The surface we are looking at belongs to Elongin-C from Hexamita inflata. The binder covered a largely nonpolar helical face with charged residues along its edges, a neighboring cluster of aromatic side chains, and a loop rich in isoleucine and valine.

Here is the target: MFGPSAISLKQIFPYDIDIYDEDYIRLMSADGYTFVINKRASIQSNYLKLSQKKQYDLPFSKAVLEVVVKYLYYKLRWSVGVIQNGAIEVAQFPPIPENIAMDVAKASIFLEL

And here is the starting minibinder, 75 residues long: SEMGAKAPIIFLILIFFIPSKIAKELFKILESSKSYEEYLKRMLKLVEEKGKKGEVSPEKTKAIKNYIKKKLKEQ

Co-folded model of the target and the binder:
């Protein structure tokens, strides 16, 4: 489960506050896991951005979506990869498990990451 | 297989730097290539073509080509 803290915001501001500034999207994996992500991260995917749903039933496993969600947040941060002196510099991106790398690539195309 | 995990991982690195339209073309190459070396060579050719058409900036084109050439030399 990812997301900057919808639950945490409720814990910090339990009474008489406006916390509607945070928009969240739910991503459901094919094997039944729920990921709650910030809308700002979701719009890094053209598929999620253009569809504008609050919840998506996606044909990807939990393991694949974990990597996809990390990728969305990394893309939201412009420091994930840079070009310096004619070379690609990749910031520390969490390792992509080799056994699901192709599945993650397929998901990246489906979601237009 | 001869492709293994190297090709999709390189693909996932490169899509940070290119438009999604080009990423789809790279993925077709990933799906259709029979070896890691074939994948890299076809990817290099595609990036060169997109750079000439101005679809990838000269800076990005140079960096991506250098990255792919480095990976080819490691084989």
């Amino acid at each position: 489960m990812f997301g900057p803290s919808a639950i945490s915001l409720k814990q910090i501001f339990p009474y008489d506050i406006d916390i509607y500034d945070e928009d969240y999207i739910r991503l459901m994996s094919a094997d039944g896991y729920t990921f709650v992500i910030n809308k700002r991260a979701s719009i890094q995917s053209n598929y999620l951005k253009l569809s504008q749903k609050k919840q998506y039933d996606l044909p990807f496993s939990k393991a694949v979506l974990e990597v996809v969600v990390k990728y969305l947040y990394y893309k939201l941060r412009w420091s994930v990869g840079v070009i310096q002196n004619g070379a690609i510099e990749v910031a520390q991106f969490p390792p992509i498990p080799e056994n699901i790398a192709m599945d993650v690539a397929k998901a990246s195309i489906f979601l237009e990451l | 297989s001869e492709m293994g995990a190297k090709a999709p991982i390189i693909f996932l690195i490169l899509i940070f730097f290119i438009p999604s339209k080009i990423a789809k073309e790279l993925f077709k190459i990933l799906e259709s290539s029979k070896s890691y070396e074939e994948y890299l060579k076809r990817m290099l050719k595609l990036v060169e073509e997109k750079g000439k058409k101005g679809e990838v900036s000269p800076e990005k084109t140079k960096a991506i080509k250098n990255y792919i050439k480095k990976k080819l030399k490691e084989q």

Every structure and binding effect described here was predicted by computation, not measured.

At the start, the binder's first helix stretched between target E98 and Y71, its second lay along target M102 to E112, and its fourth met the loop around target I83. At each step, a script made changes to the best binder so far, which we will call the template.

## Step 1: Positions 15 and 59

We begin with I15->M and E59->Y, which came out far behind in the prediction. Binder I15 had rested against target Y71, whereas methionine reached toward S108 and L113. The tyrosine kept the old contact with target I83, but binder K24 lost its packing against target I109 and E112. The longer methionine may have disturbed that neighboring patch.

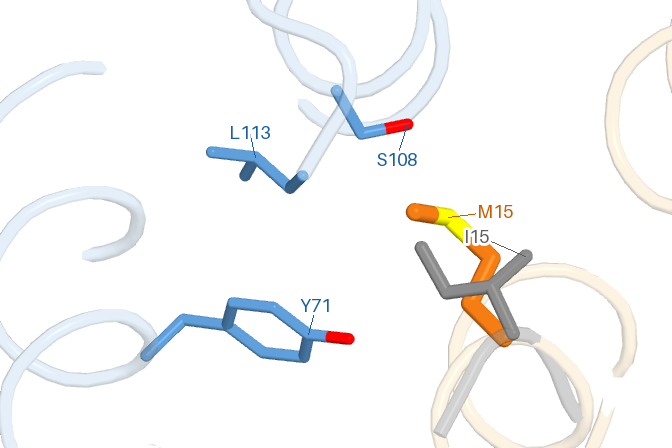
I15->M, with the old side chain in gray, the new one in orange, and target Y71, S108 and L113 in blue. In every panel, a dashed line is a polar contact in that particular model; the text goes by what most predictions agree on, which may be fewer bonds.

## Step 2: Positions 5 and 16

A5->N with F16->L was strongly disfavored by the calculation. The alanine had touched target E98, and the phenylalanine Y71 and V80. The variant could not be placed reliably, so we can only suspect that leucine covered too little of the ring's space.

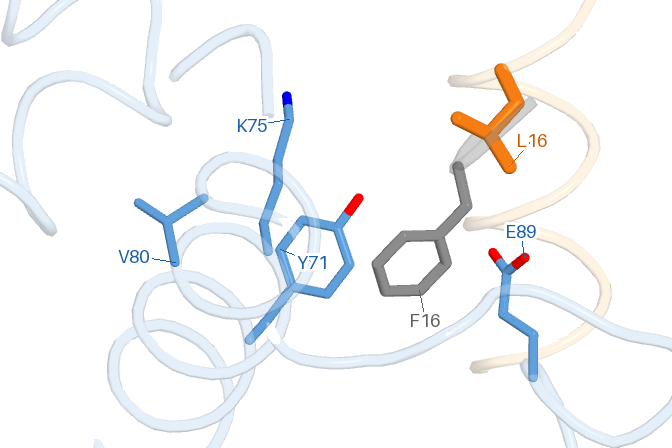
F16->L beside target Y71, K75 and V80.

## Step 3: Positions 5 and 16 again

Pairing A5->Q with F16->L was expected to reduce affinity sharply. The same contacts were at stake, and again no dependable binding arrangement emerged. Suspicion fell on the shared leucine, although it was never tested alone.

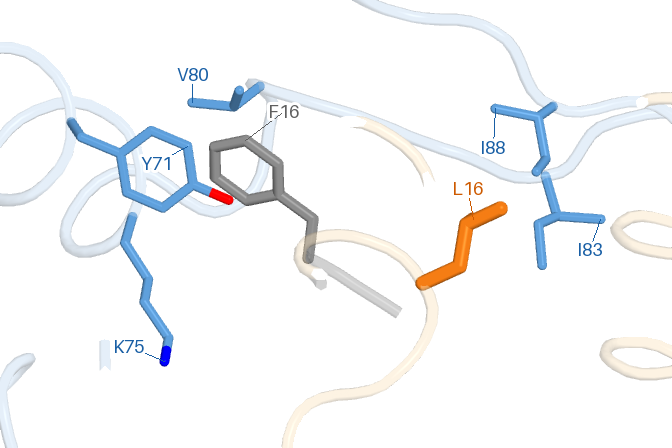
F16->L, overlaid on the earlier pose near target Y71, K75 and V80.

## Step 4: Positions 15 and 27

Next came I15->M and F27->Q, expected to hurt badly. Binder I15 had touched target Y71, while binder F27 had lain across target A105, K106 and I109. The new pose was uncertain, but a polar amide plausibly made a poor substitute for that broad, nonpolar ring.

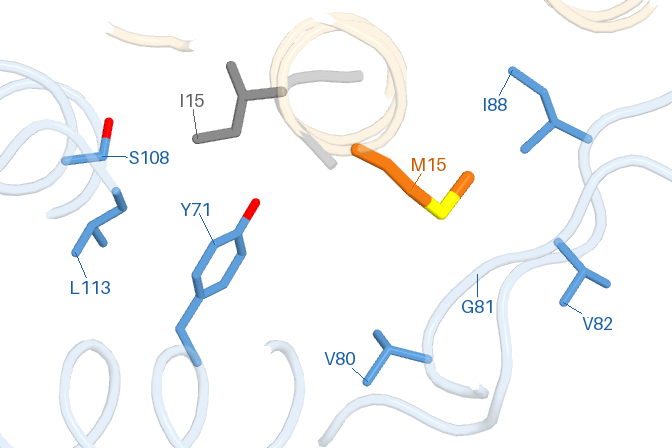
I15->M, overlaid on the earlier pose near target Y71, S108 and L113.

## Step 5: Positions 30, 63 and 64

The calculation strongly disfavored L30->K, A63->F and I64->Y together. The leucine had contacted target M102, the alanine had nestled against I83, G86 and A87, and the isoleucine had grazed I88. Without a trustworthy pose, crowding at the loop and a charge beside methionine both remained possible causes.

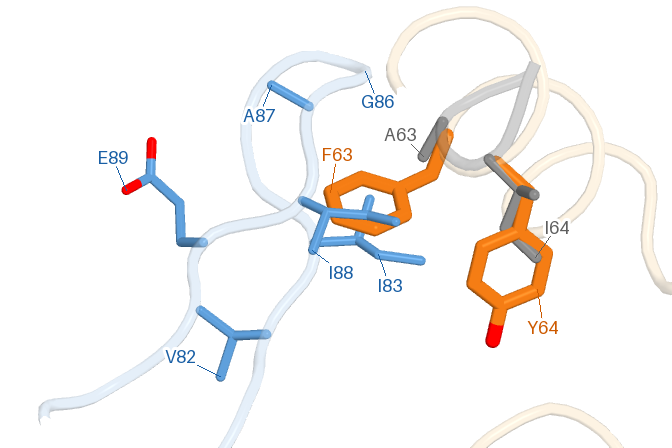
A63->F and I64->Y, overlaid on the earlier pose near target I83, G86, A87 and I88.

## Step 6: Positions 5 and 66

A5->H with N66->Q came out ahead in the prediction. Histidine kept the packing against target E98 and added a hydrogen bond, which alanine's methyl group cannot make. Glutamine gave up the asparagine's hydrogen bond to the backbone of target G86.

Elsewhere, binder I13, F16 and Y67 gained contacts with target F93, W78 and V90, respectively, while some packing on target G81 and I83 disappeared. The gains apparently outweighed the losses, and both changes entered the template.

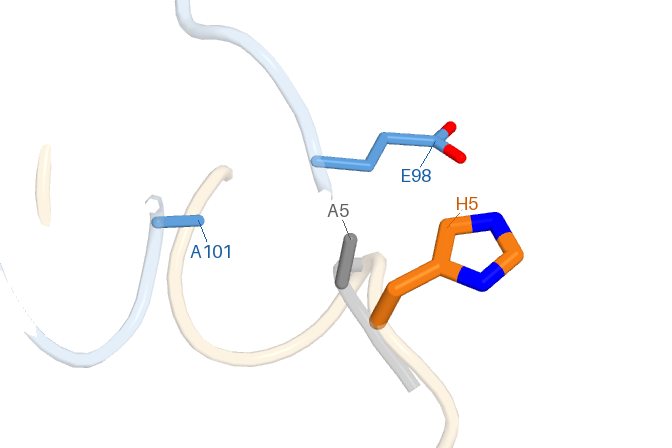
A5->H beside target E98 and A101.

## Step 7: Positions 9 and 23

I9->D and A23->G were expected to reduce affinity greatly. The isoleucine had leaned on target E98, and the alanine had just reached I109. No reliable complex emerged. Aspartate may have repelled the target's glutamate, and flexible glycine may have loosened the binder's second helix.

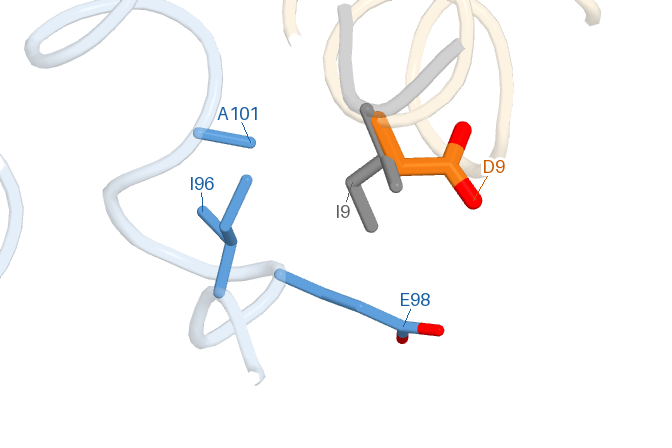
I9->D, overlaid on the earlier pose near target I96, E98 and A101.

## Step 8: Positions 20 and 67

With S20->A and Y67->W, the design fell far behind in the prediction. Serine had contacted target E112, and tyrosine I88 and V90. Perhaps tryptophan was too bulky for that loop, but the placement was too uncertain to tell.

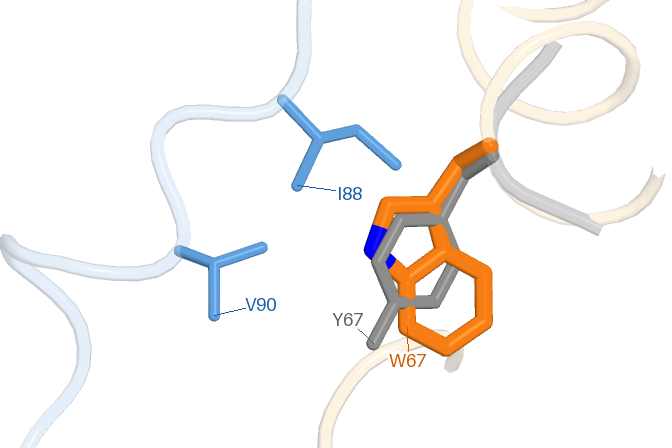
Y67->W, overlaid on the earlier pose near target I88 and V90.

## Step 9: Positions 17 and 59

F17->W plus E59->M was heavily disfavored by the calculation. The phenylalanine had fitted among target W78, I83 and I88, whereas the glutamate only brushed I83. A larger ring may have overfilled that space, though there was no convincing pose to check.

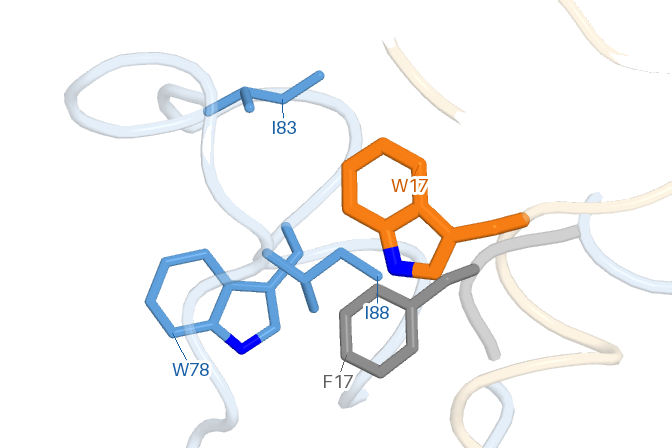
F17->W beside target W78, I83 and I88.

## Step 10: Positions 8 and 11

P8->E and F11->Y were expected to hurt. Glutamate kept the proline's contact with target A101 but lost M102. Tyrosine stayed on target A105 and traded packing on I109 for a hydrogen bond to S108, while binder I13 left target F93. The new polar bond apparently did not repay the lost nonpolar contact.

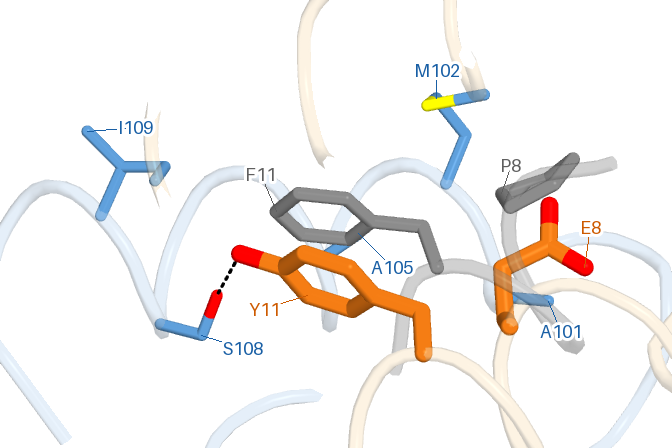
F11->Y and P8->E beside target A101, M102, A105, S108 and I109.

## Step 11: Positions 9 and 13

Two tryptophans, I9->W and I13->W, came out far behind in the prediction. Binder position 9 moved from target E98 to F93, while position 13 left F93 and only skimmed V90. Binder F16 also lost its packing on target Y71 and F93, suggesting that the big rings disturbed the seating of the helix.

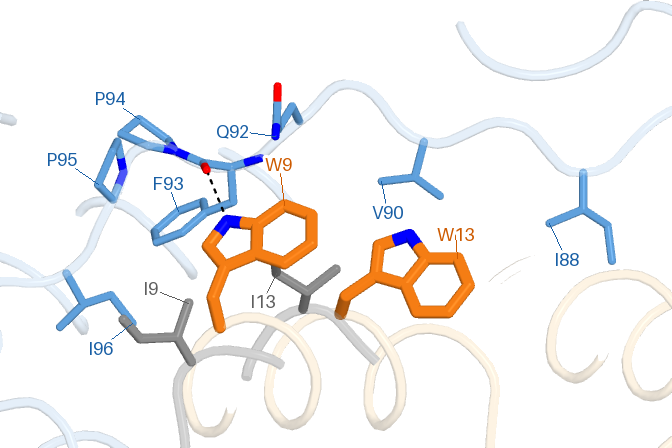
I9->W and I13->W beside target V90, F93, P95 and I96.

## Step 12: Positions 16 and 20

F16->M together with S20->F was expected to enhance affinity. Methionine retained packing on target Y71, Y74, K75 and W78, though the F93 contact and a backbone hydrogen bond to Y71 were lost. The new phenylalanine covered target I109 as well as E112, and binder S1 gained hydrogen bonding to target E98.

A flexible sulfur-containing chain can suit an aromatic cluster, and a ring can shield an isoleucine, so either change may have contributed. Both joined the template.

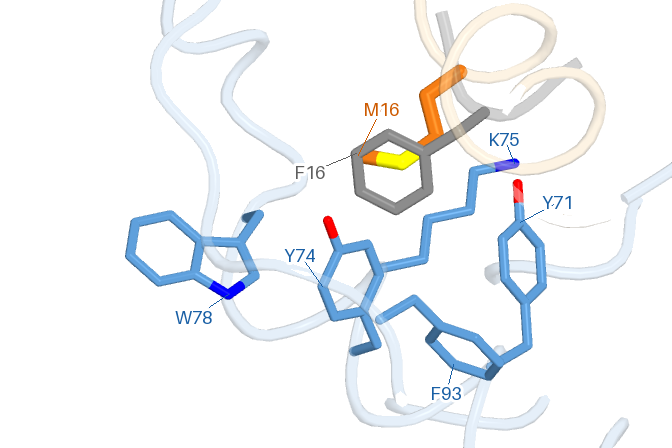
F16->M beside target Y71, Y74, K75, W78 and F93.

## Step 13: Positions 4 and 16

The calculation strongly disfavored G4->N with M16->F. Glycine had grazed target E98 and A101, and methionine had occupied the aromatic cluster. Now the binder shifted, and neither new residue held a steady contact. Since earlier templates had accommodated phenylalanine here, we cannot simply blame the ring.

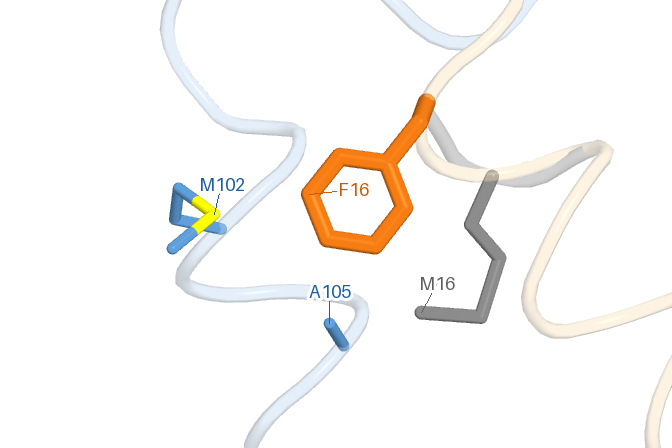
M16->F near target M102 and A105, with the old binder overlaid on the new pose.

## Step 14: Positions 9 and 63

I9->R and A63->V came out behind in the prediction. Arginine replaced packing on target F93, P95 and I96 with hydrogen bonds to the backbone of V90 and F93. Valine added target G86 and I88 to the alanine's contacts, but binder M16 lost target W78. Again, polar bonds seemed a poor exchange for nonpolar packing.

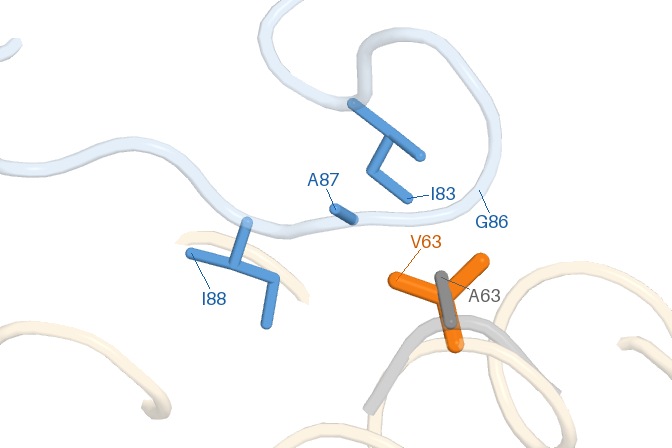
A63->V beside target I83, G86, A87 and I88.

## Step 15: Positions 4, 62 and 67

Together, G4->I, K62->E and Y67->F were expected to hurt severely. The binder moved, carrying position 4 from the vicinity of target E98 to the edge of I88. Binder position 62 lost its faint contact with target G86, and position 67 came off target I88. The contacts did not reveal which change drove the move.

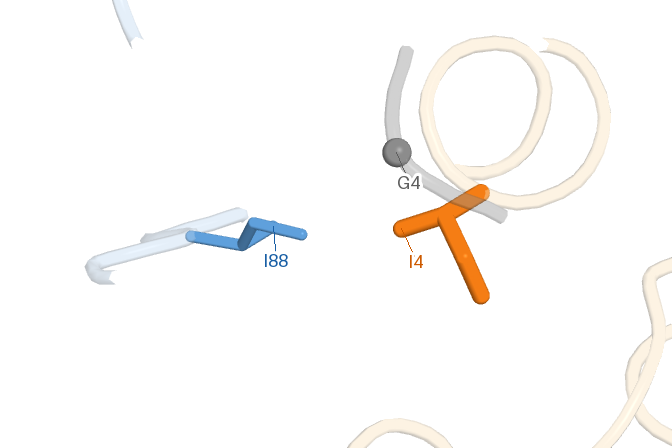
G4->I near target I88, with the old binder overlaid on the new pose.

## Step 16: Positions 20, 27 and 63

F20->S, F27->I and A63->V were expected to reduce affinity steeply. The two rings had shared target I109 and between them reached from M102 to E112, while the alanine had touched I83 and A87. No pose was dependable, but removing both rings probably left much of that face uncovered.

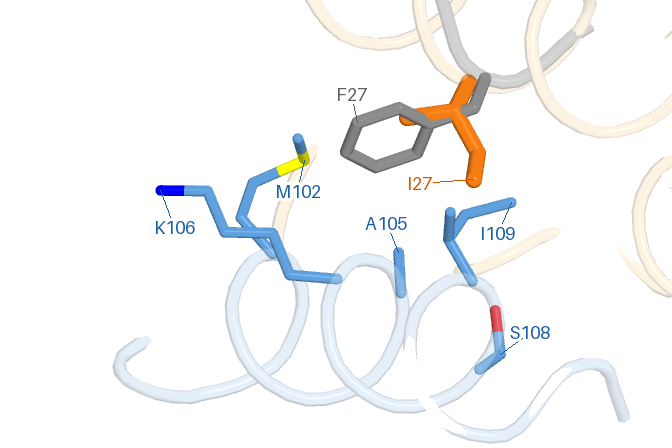
F27->I, overlaid on the earlier pose near target M102, A105, K106 and I109.

## Step 17: Positions 16, 24 and 31

The prediction put M16->E, K24->R and E31->D far behind. Methionine had sat in the target's aromatic cluster, lysine against I109, and glutamate at the fringe of M102 and K106. The new arrangement was unresolved, though burying a carboxylate among those rings would likely be costly.

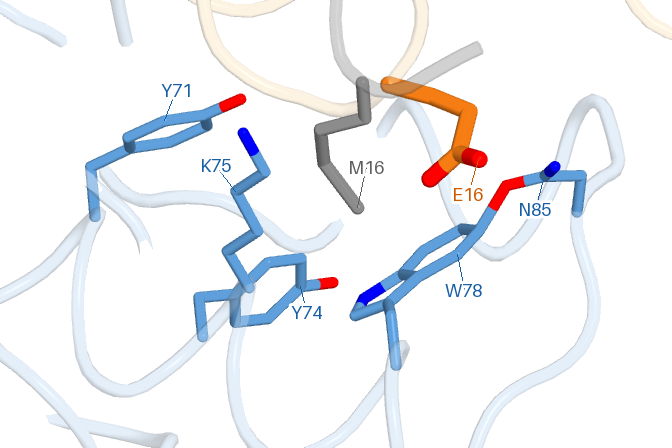
M16->E beside target Y71, Y74, K75 and W78.

## Step 18: Positions 17, 31 and 60

F17->L, E31->Y and K60->Y were strongly disfavored by the calculation. Phenylalanine had contacted target G81, I83 and I88, lysine had shared I83, and glutamate had lightly touched M102 and K106. The variant could not be placed with confidence. Taken with step 9, this hinted that the loop preferred phenylalanine's particular size and shape.

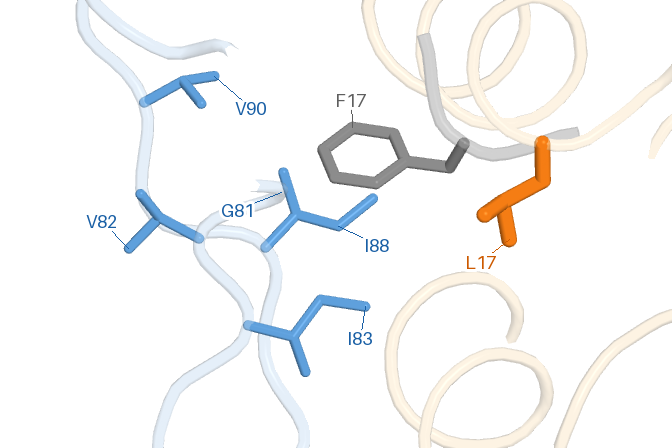
F17->L, overlaid on the earlier pose near target G81, I83 and I88.

## Step 19: Positions 4, 8 and 60

G4->V, P8->V and K60->E were favored by the calculation. Where glycine had made only glancing contact, binder V4 pressed against target M102 and formed a backbone hydrogen bond to E98. Binder V8 kept target A101 and added A105, while binder E60 stayed on target I83.

Hydrogen bonding to target E98 grew at binder H5 and diminished at binder S1. Replacing glycine and proline may also have steadied the first helix. All three changes were kept.

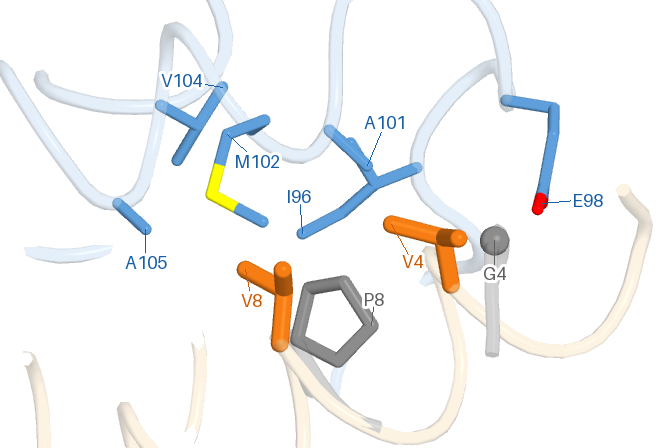
P8->V and G4->V beside target E98, A101, M102 and A105.

## What the predictions favored

The template from step 19 was the best design overall, far ahead of the start in the prediction and with a confidently modelled interface. It carried G4->V, A5->H, P8->V, F16->M, S20->F, K60->E and N66->Q.

Here is its sequence: SEMVHKAVIIFLILIMFIPFKIAKELFKILESSKSYEEYLKRMLKLVEEKGKKGEVSPEETKAIKQYIKKKLKEQ

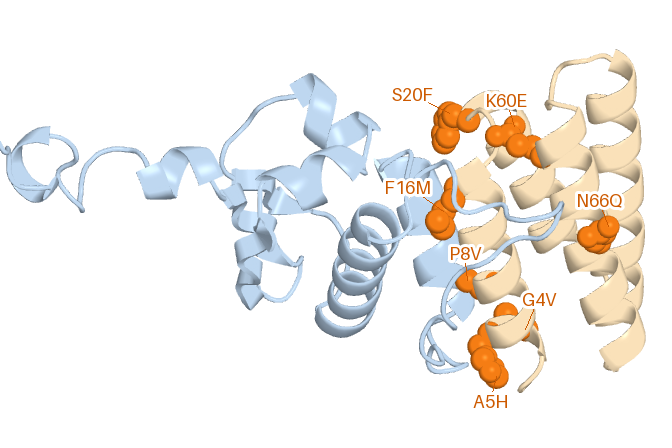
The final complex, with the target in pale blue, the binder in pale orange, and side chains that differ from the start as orange spheres.

So what did this target want? Because the changes always came in groups, each preference is an inference. The predictions favored compact nonpolar side chains at binder positions 4 and 8, against target A101, M102 and A105, and a histidine at 5 to hydrogen-bond with target E98. Further along the binder, they favored isoleucine at 9 against target F93 and I96, and methionine at 16 in the aromatic cluster, where the unchanged binder L12 also met target Y71.

They favored phenylalanines at binder positions 11, 20 and 27 to cover the face around target A105 and I109. For the loop from target I83 to I88, they favored a binder with phenylalanine at 17, a small alanine at 63 and tyrosine at 67.

The designs they disfavored put charge at binder position 9 or 16, crowded the interface with tryptophan, enlarged position 63, or removed the rings at 17 and 27. On this surface, the predictions favored a new hydrogen bond when the residue making it kept its packing too.